Substitutions in a minibinder against a deazaflavin-dependent oxidoreductase

The target was a nitroreductase family deazaflavin-dependent oxidoreductase from Actinomycetota.

Target sequence: MHQSGVSGDGAAWPAEALDAPFAYLTTTGRVSGRPHRIEIWFALDGQRVFLMSGGRDRSDWVKNLMVTPEATVEIAGVRRSGRAVVVGTESPDDALARRLLVSKYQRRDELRDWGVRSLPVVIEVG

Starting binder sequence: MRASRRARRRVVARARRRLRRRAAETESPGDVPRVLAIFEKRADRVAAGRDPEFVFAIFLQEGGGNPDEETRRYLRELFRELARQ

This is the structural model for those sequences.
């Protein structure tokens, strides 16, 4: 099936988003119910937004997403809503997340540990 | 070297006070010791001459409790101050 416009709800990220240094992720506070906007590293795979948590499931943003997986991501001034999925170790997206994020941000070898230990999360936009 | 250790202690003390103050207003008050330990580890790298902006970015990704914008700016400035020592 070839559905033109499957990406078409304005879901495409602009070209400048690819190399933007940060995304801004808004999660719903698991206790307060209030929005929490954070600056975070990200990498794009098409419209999907890959994130990694160095604190794994101890991070506030991961804990928030495990209660309320709906989130907003803003990259290069463009906001999109999506749903978070924690990436399992057997998913091909696990290796992909680590490769994309480390290659985008590493200087020398300073992200080797972070790149191995972190928990990947993908935001599926749209 | 002795001045660097003194500057490091001041920066860590300021970070501790700020994180404790923020914890009283946030969802994760119990997380301060863990986040502070990561901050101290990364402050040591800044004091050793690593780029404070990049090290701060690593701190944010490792900490997992990304602070609000005001606290983030404050902690980033502490790394910048330490780098100037």
């Amino acid at each position: 099936m070839h559905q033109s416009g499957v990406s078409g709800d304005g879901a495409a990220w602009p070209a400048e988003a690819l190399d933007a240094p940060f995304a801004y992720l808004t999660t719903t506070g698991r206790v307060s119910g209030r929005p929490h906007r954070i600056e975070i590293w990200f990498a794009l795979d098409g419209q999907r937004v890959f994130l990694m948590s160095g604190g794994r499931d101890r991070s506030d943003w991961v804990k928030n997403l495990m209660v309320t997986p709906e989130a907003t991501v803003e990259i290069a001034g463009v906001r999109r809503s999506g749903r978070a999925v924690v990436v399992g170790t057997e998913s091909p997206d696990d290796a992909l997340a680590r490769r994309l994020l480390v290659s985008k941000y590493q200087r020398r070898d300073e992200l080797r540990d972070w790149g191995v230990r972190s928990l990947p999360v993908v935001i599926e936009v749209g | 070297m002795r001045a660097s250790r003194r500057a490091r202690r001041r920066v860590v003390a300021r970070a501790r006070r700020r994180l404790r103050r923020r914890a009283a207003e946030t969802e994760s008050p119990g997380d301060v010791p863990r986040v502070l330990a990561i901050f101290e580890k990364r402050a040591d790298r800044v004091a050793a001459g690593r780029d404070p902006e990049f090290v701060f970015a690593i701190f944010l990704q490792e900490g997992g409790g990304n602070p609000d914008e005001e606290t983030r700016r404050y902690l980033r400035e502490l790394f910048r101050e330490l780098a100037r020592q």

All structures and effects described here came from computational prediction rather than measurement.

With E27Q, predicted affinity fell below that of the starting design, which remained the template (the best design so far). In a binder loop, Glu27 had hydrogen-bonded to the target's Arg30–Ser32 backbone and its Ser32 and His36 side chains. Gln27 made no lasting contact, suggesting that this cluster of donors needed a charged carboxylate.

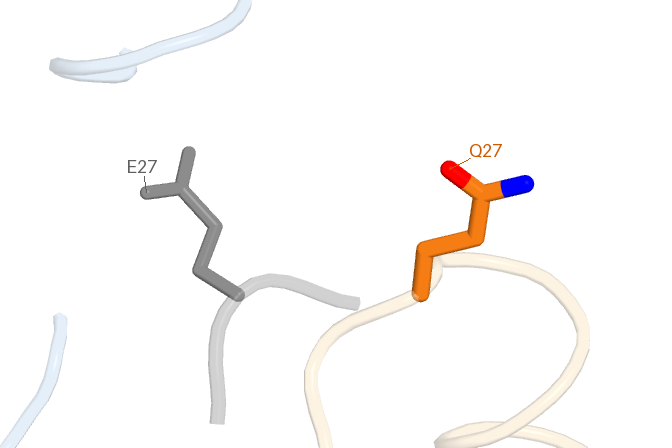
E27Q, with the old binder overlaid on the new pose, the old side chain gray and the new orange; target residues, blue elsewhere, were too distant to draw. Dashes in these pictures mark polar contacts in a single prediction; the text goes by what most predictions agree on, which may be fewer bonds.

Following S28T+R34Y, the target was predicted to be bound far more weakly than by the template. Binder loop residue Ser28 had hydrogen-bonded to target Arg30 and Asp60, while Arg34 in helix 2 lay near the like-charged target Arg58. The mutant could not be placed reliably, so its contacts offered no explanation.

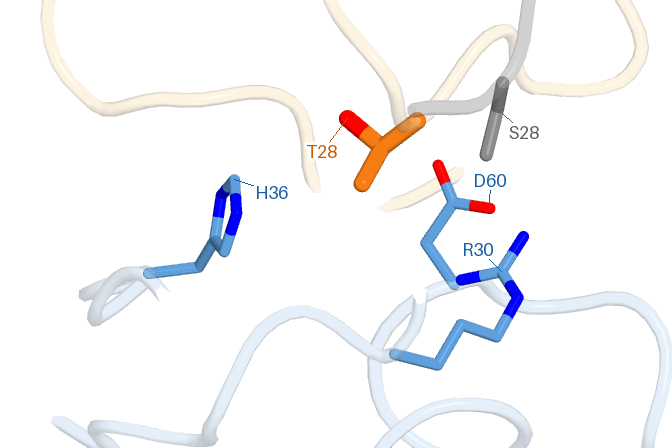
S28T with target Arg30, His36 and Asp60.

Compared with the template, the F54Y mutant was predicted to bind more tightly, and it became the new template. In binder helix 3, Tyr54 preserved the ring's packing against target Trp41, Arg107 and Glu110 and added hydrogen bonds to the target backbone at Tyr105 and Arg107. The hydroxyl probably anchored a ring that already fitted well.

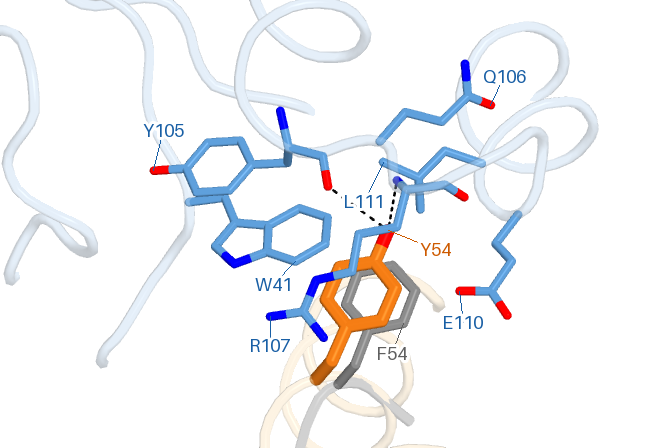
F54Y among target Trp41, Tyr105, Arg107 and Glu110.

Y54S+E62R appeared to hurt modelled binding severely. Serine removed the binder's Tyr54 ring, and arginine reversed the charge of Glu62, a helix 3 residue that had grazed target Gly54, Gly55 and Trp114. Losing the ring was a plausible cause, but no dependable pose emerged to support this.

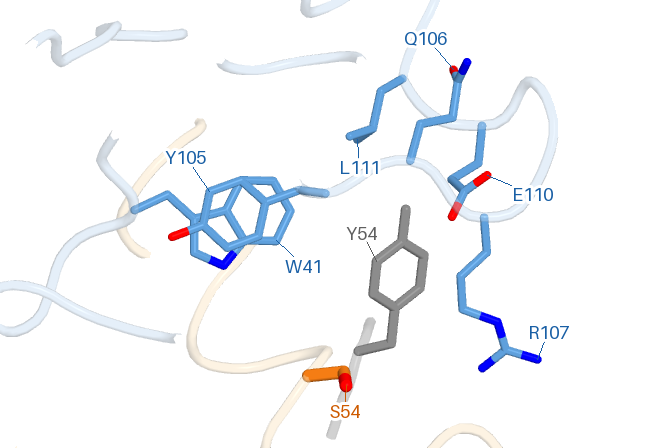
Y54S with target Trp41, Tyr105, Arg107 and Glu110.

As a result of R22M+Q61L, computed affinity decreased sharply. Binder position 22, in helix 1, had no persistent target contact before or after. In helix 3, Leu61 retained the packing of Gln61 against target Trp41 and Trp114 and its main-chain bond to target Gly54, but lost hydrogen bonds to the Trp41 backbone and to Trp114. Hydrophobic packing apparently could not replace the polar amide.

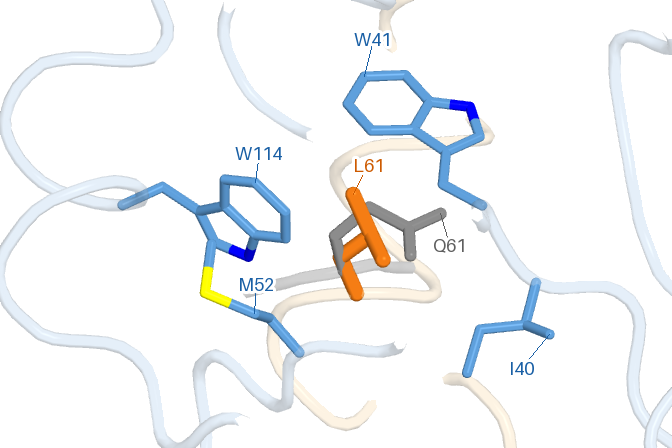
Q61L beside target Ile40, Trp41, Met52 and Trp114.

With Y54Q+Q61V, predicted affinity fell steeply. Binder Tyr54 and Gln61 had each combined packing against target Trp41 with hydrogen bonding to the target backbone. Glutamine lacked the ring of the former and valine the amide of the latter, but the mutant's pose was too uncertain to show which contacts survived.

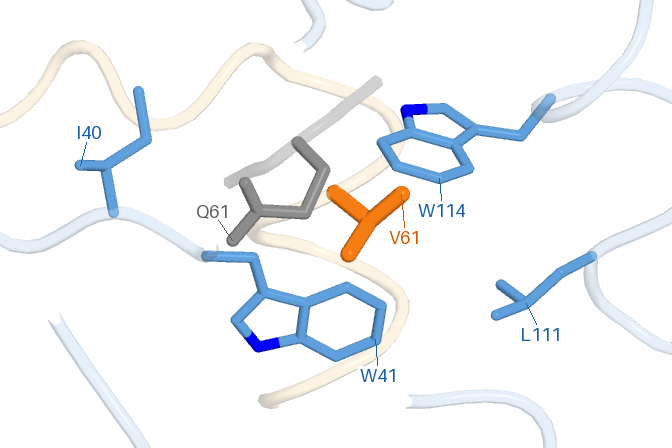
Q61V with target Ile40, Trp41, Leu111 and Trp114.

Following E27Y+Y54W, the target was expected to be bound much less well than by the template. Binder Tyr27 lost the glutamate's whole network around target Arg30–Ser32. Binder Trp54 still lay against target Arg107 and Glu110, but gave up target Trp41 and the backbone hydrogen bonds. Either loss could have contributed.

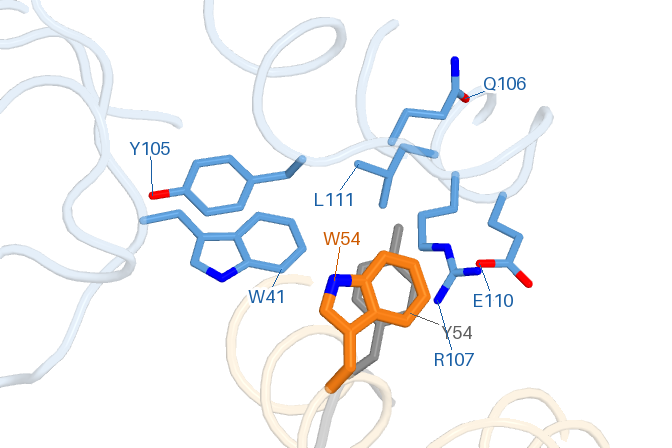
Y54W among target Trp41, Tyr105, Arg107 and Glu110.

Relative to the template, the E62V+R72L mutant was predicted to bind more weakly. Binder Val62 packed against target Trp114, which Glu62 had only brushed, while Leu72 in helix 4 lost the arginine's contact with target Glu39. The added hydrophobic contact may have been outweighed by removing a positive charge beside that acid.

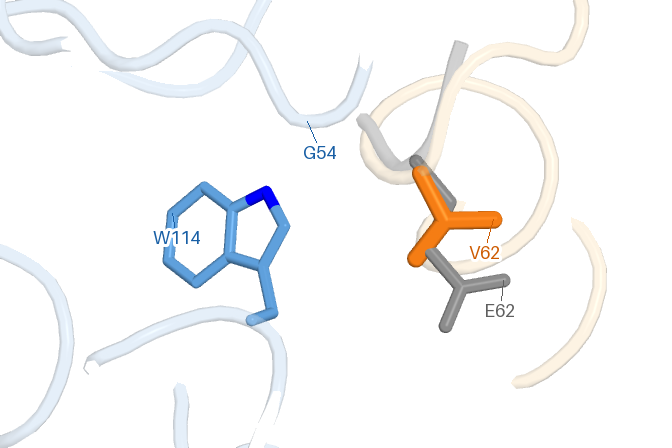
E62V with target Gly54 and Trp114.

T26F+I58F appeared to help modelled binding, and both substitutions entered the template. In binder helix 3, Ile58 had touched target Trp41 and Leu111, whereas Phe58 also reached Trp114, plausibly covering this hydrophobic patch more fully. Binder loop position 26 made no stable contact with either side chain, although its neighbor Glu25 gained a salt bridge to target Arg34, so an indirect contribution remained possible.

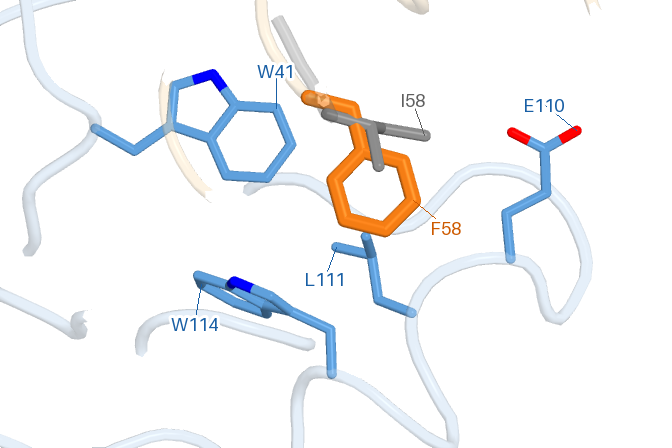
I58F beside target Trp41, Leu111 and Trp114.

As a result of E27Q+Y54V, predicted affinity decreased greatly. Binder Gln27 let go of the target segment around Val31 and Ser32, and binder Val54 retained none of the tyrosine's contacts with target Trp41, Tyr105 and Arg107. The binder shifted on the target, as might follow from releasing separate anchors together.

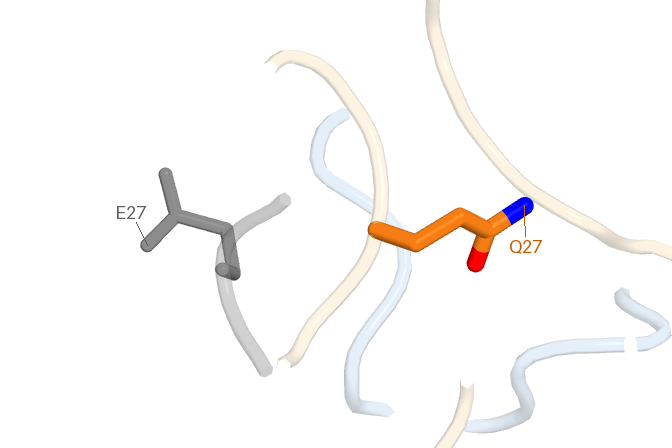
E27Q, with the old binder overlaid on the new pose and no target residue near enough to draw.

With Y54M+Q61L, computed affinity dropped far below the template's. Binder Met54 only skimmed target Glu110, and binder Leu61 stayed against target Trp41 and Trp114 without hydrogen bonding. Neither position now bonded to the target backbone, again suggesting that hydrophobicity alone was insufficient.

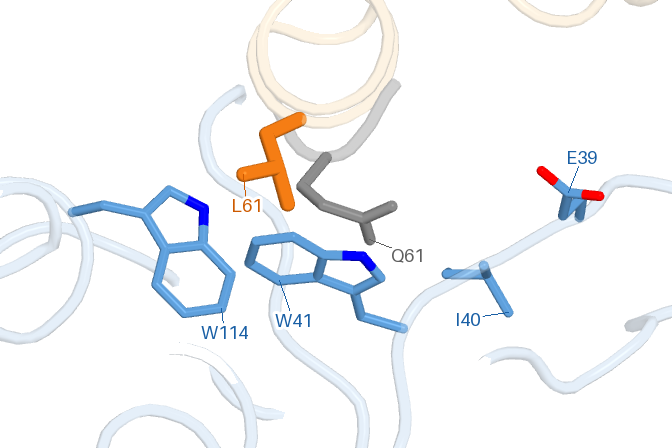
Q61L with target Glu39, Ile40, Trp41 and Trp114.

Following R8A+F58L, the target was predicted to be bound about as well as by the template, which was retained. Binder position 8, in helix 1, engaged the target in neither form. Binder Leu58 reached target Trp41, Leu111 and Trp114 just as Phe58 had, so coverage of this patch may have mattered more than aromaticity.

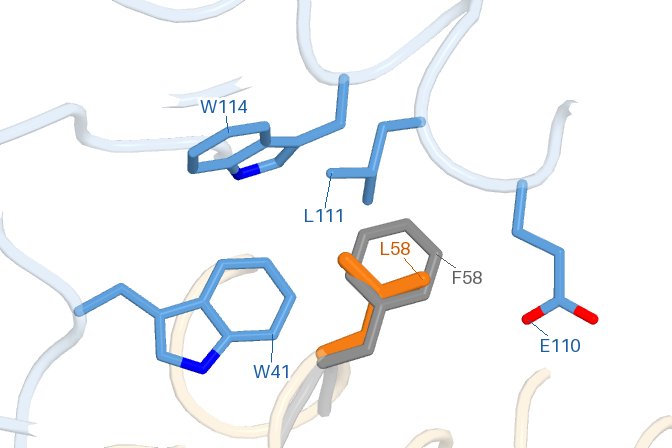
F58L among target Trp41, Leu111 and Trp114.

Against the template, the E62M+N66D mutant was predicted to bind more tightly, and both substitutions were carried forward. Binder Met62 exchanged a salt bridge with target Arg117 for packing against target Gly54. In the following binder loop, Asp66 kept the asparagine's contact with target Asp60 and added a hydrogen bond to its backbone. Together, these gains apparently outweighed the lost salt bridge and the proximity of like charges.

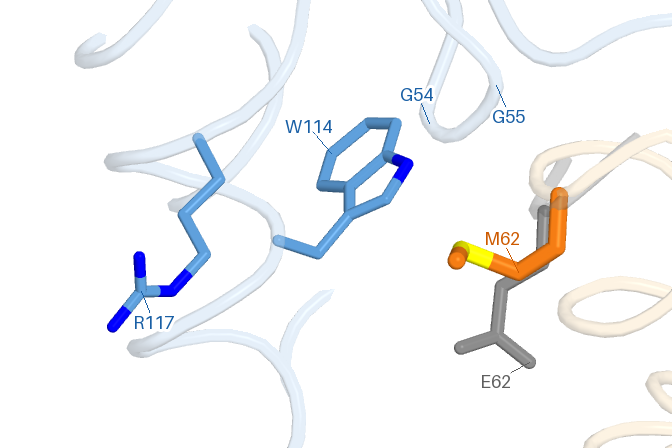
E62M with target Gly54, Gly55, Trp114 and Arg117.

A57I appeared to hurt modelled binding. In binder helix 3, Ile57 maintained the alanine's packing against target Phe22 and Trp41 and also touched Glu39. The contacts did not explain the decline, although a β-branched side chain might have crowded the site or suited the helix less well.

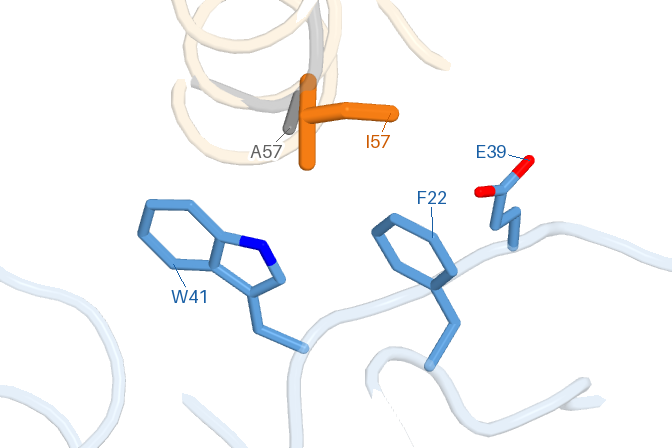
A57I beside target Phe22, Glu39 and Trp41.

As a result of F26T+D66N, which restored two starting residues, predicted affinity decreased. Binder Asn66 rested against target Ile38 instead of bonding to the target Asp60 backbone, while binder position 26 still lacked a stable contact. This was consistent with a useful role for Asp66, but did not isolate it.

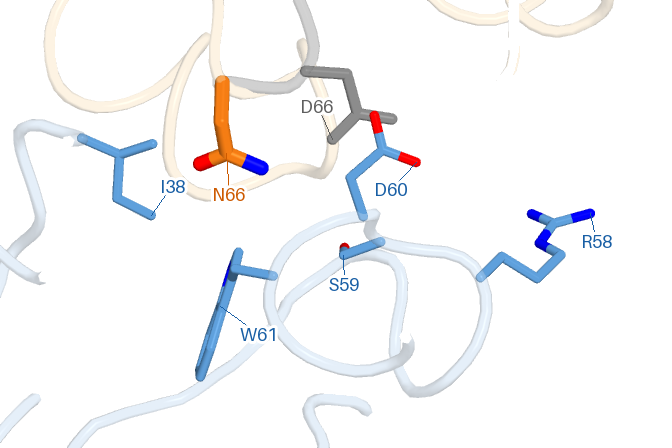
D66N with target Ile38, Ser59 and Asp60.

With E27Q+D66Y, predicted affinity fell sharply. Binder Gln27 hydrogen-bonded to target His36 and Asn64 but no longer to the Arg30–Ser32 backbone, and binder Tyr66 lost contact with target Asp60. The glutamine's alternative bonds seemingly could not compensate for removing both carboxylates.

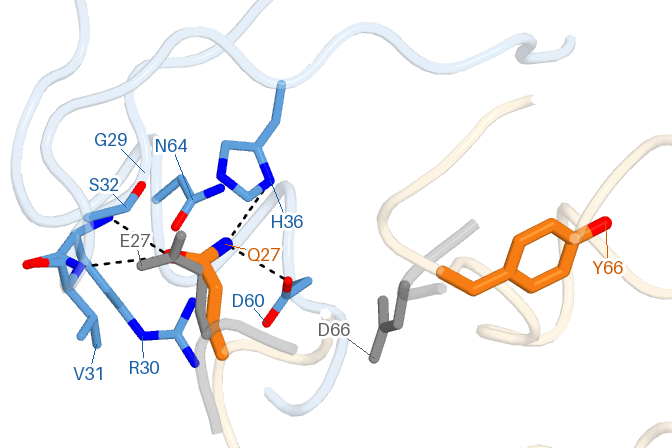
E27Q+D66Y with target Arg30, Val31, Ser32, His36, Asp60 and Asn64.

The best design overall carried T26F+F54Y+I58F+E62M+N66D. It had a confidently modelled interface and was predicted to bind far better than the starting design.

Final binder sequence: MRASRRARRRVVARARRRLRRRAAEFESPGDVPRVLAIFEKRADRVAAGRDPEYVFAFFLQMGGGDPDEETRRYLRELFRELARQ

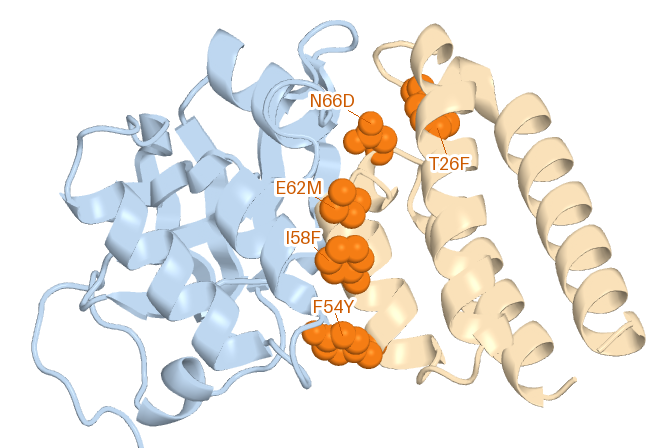
The final complex, with the target pale blue, the binder pale orange and side chains differing from the start as orange spheres.

Overall, the predictions favored a binder that hydrogen-bonded to exposed target backbone while covering the hydrophobic surface around target Trp41. Binder positions 27, 54 and 61 appeared to carry the interface. The preferred residues were glutamate at 27 for the target's Arg30–Ser32 loop, tyrosine at 54 for its Tyr105 and Arg107 backbone, and glutamine at 61 for its Trp41 backbone, although position 61 was changed only in double mutants. In supporting roles, the predictions favored a small alanine at binder position 57 and, on evidence from paired substitutions, phenylalanine or leucine at 58, methionine at 62 and aspartate at 66. They argued against neutralizing Glu27, replacing Tyr54 even with another aromatic residue, making Gln61 purely hydrophobic, or adding branched bulk at position 57.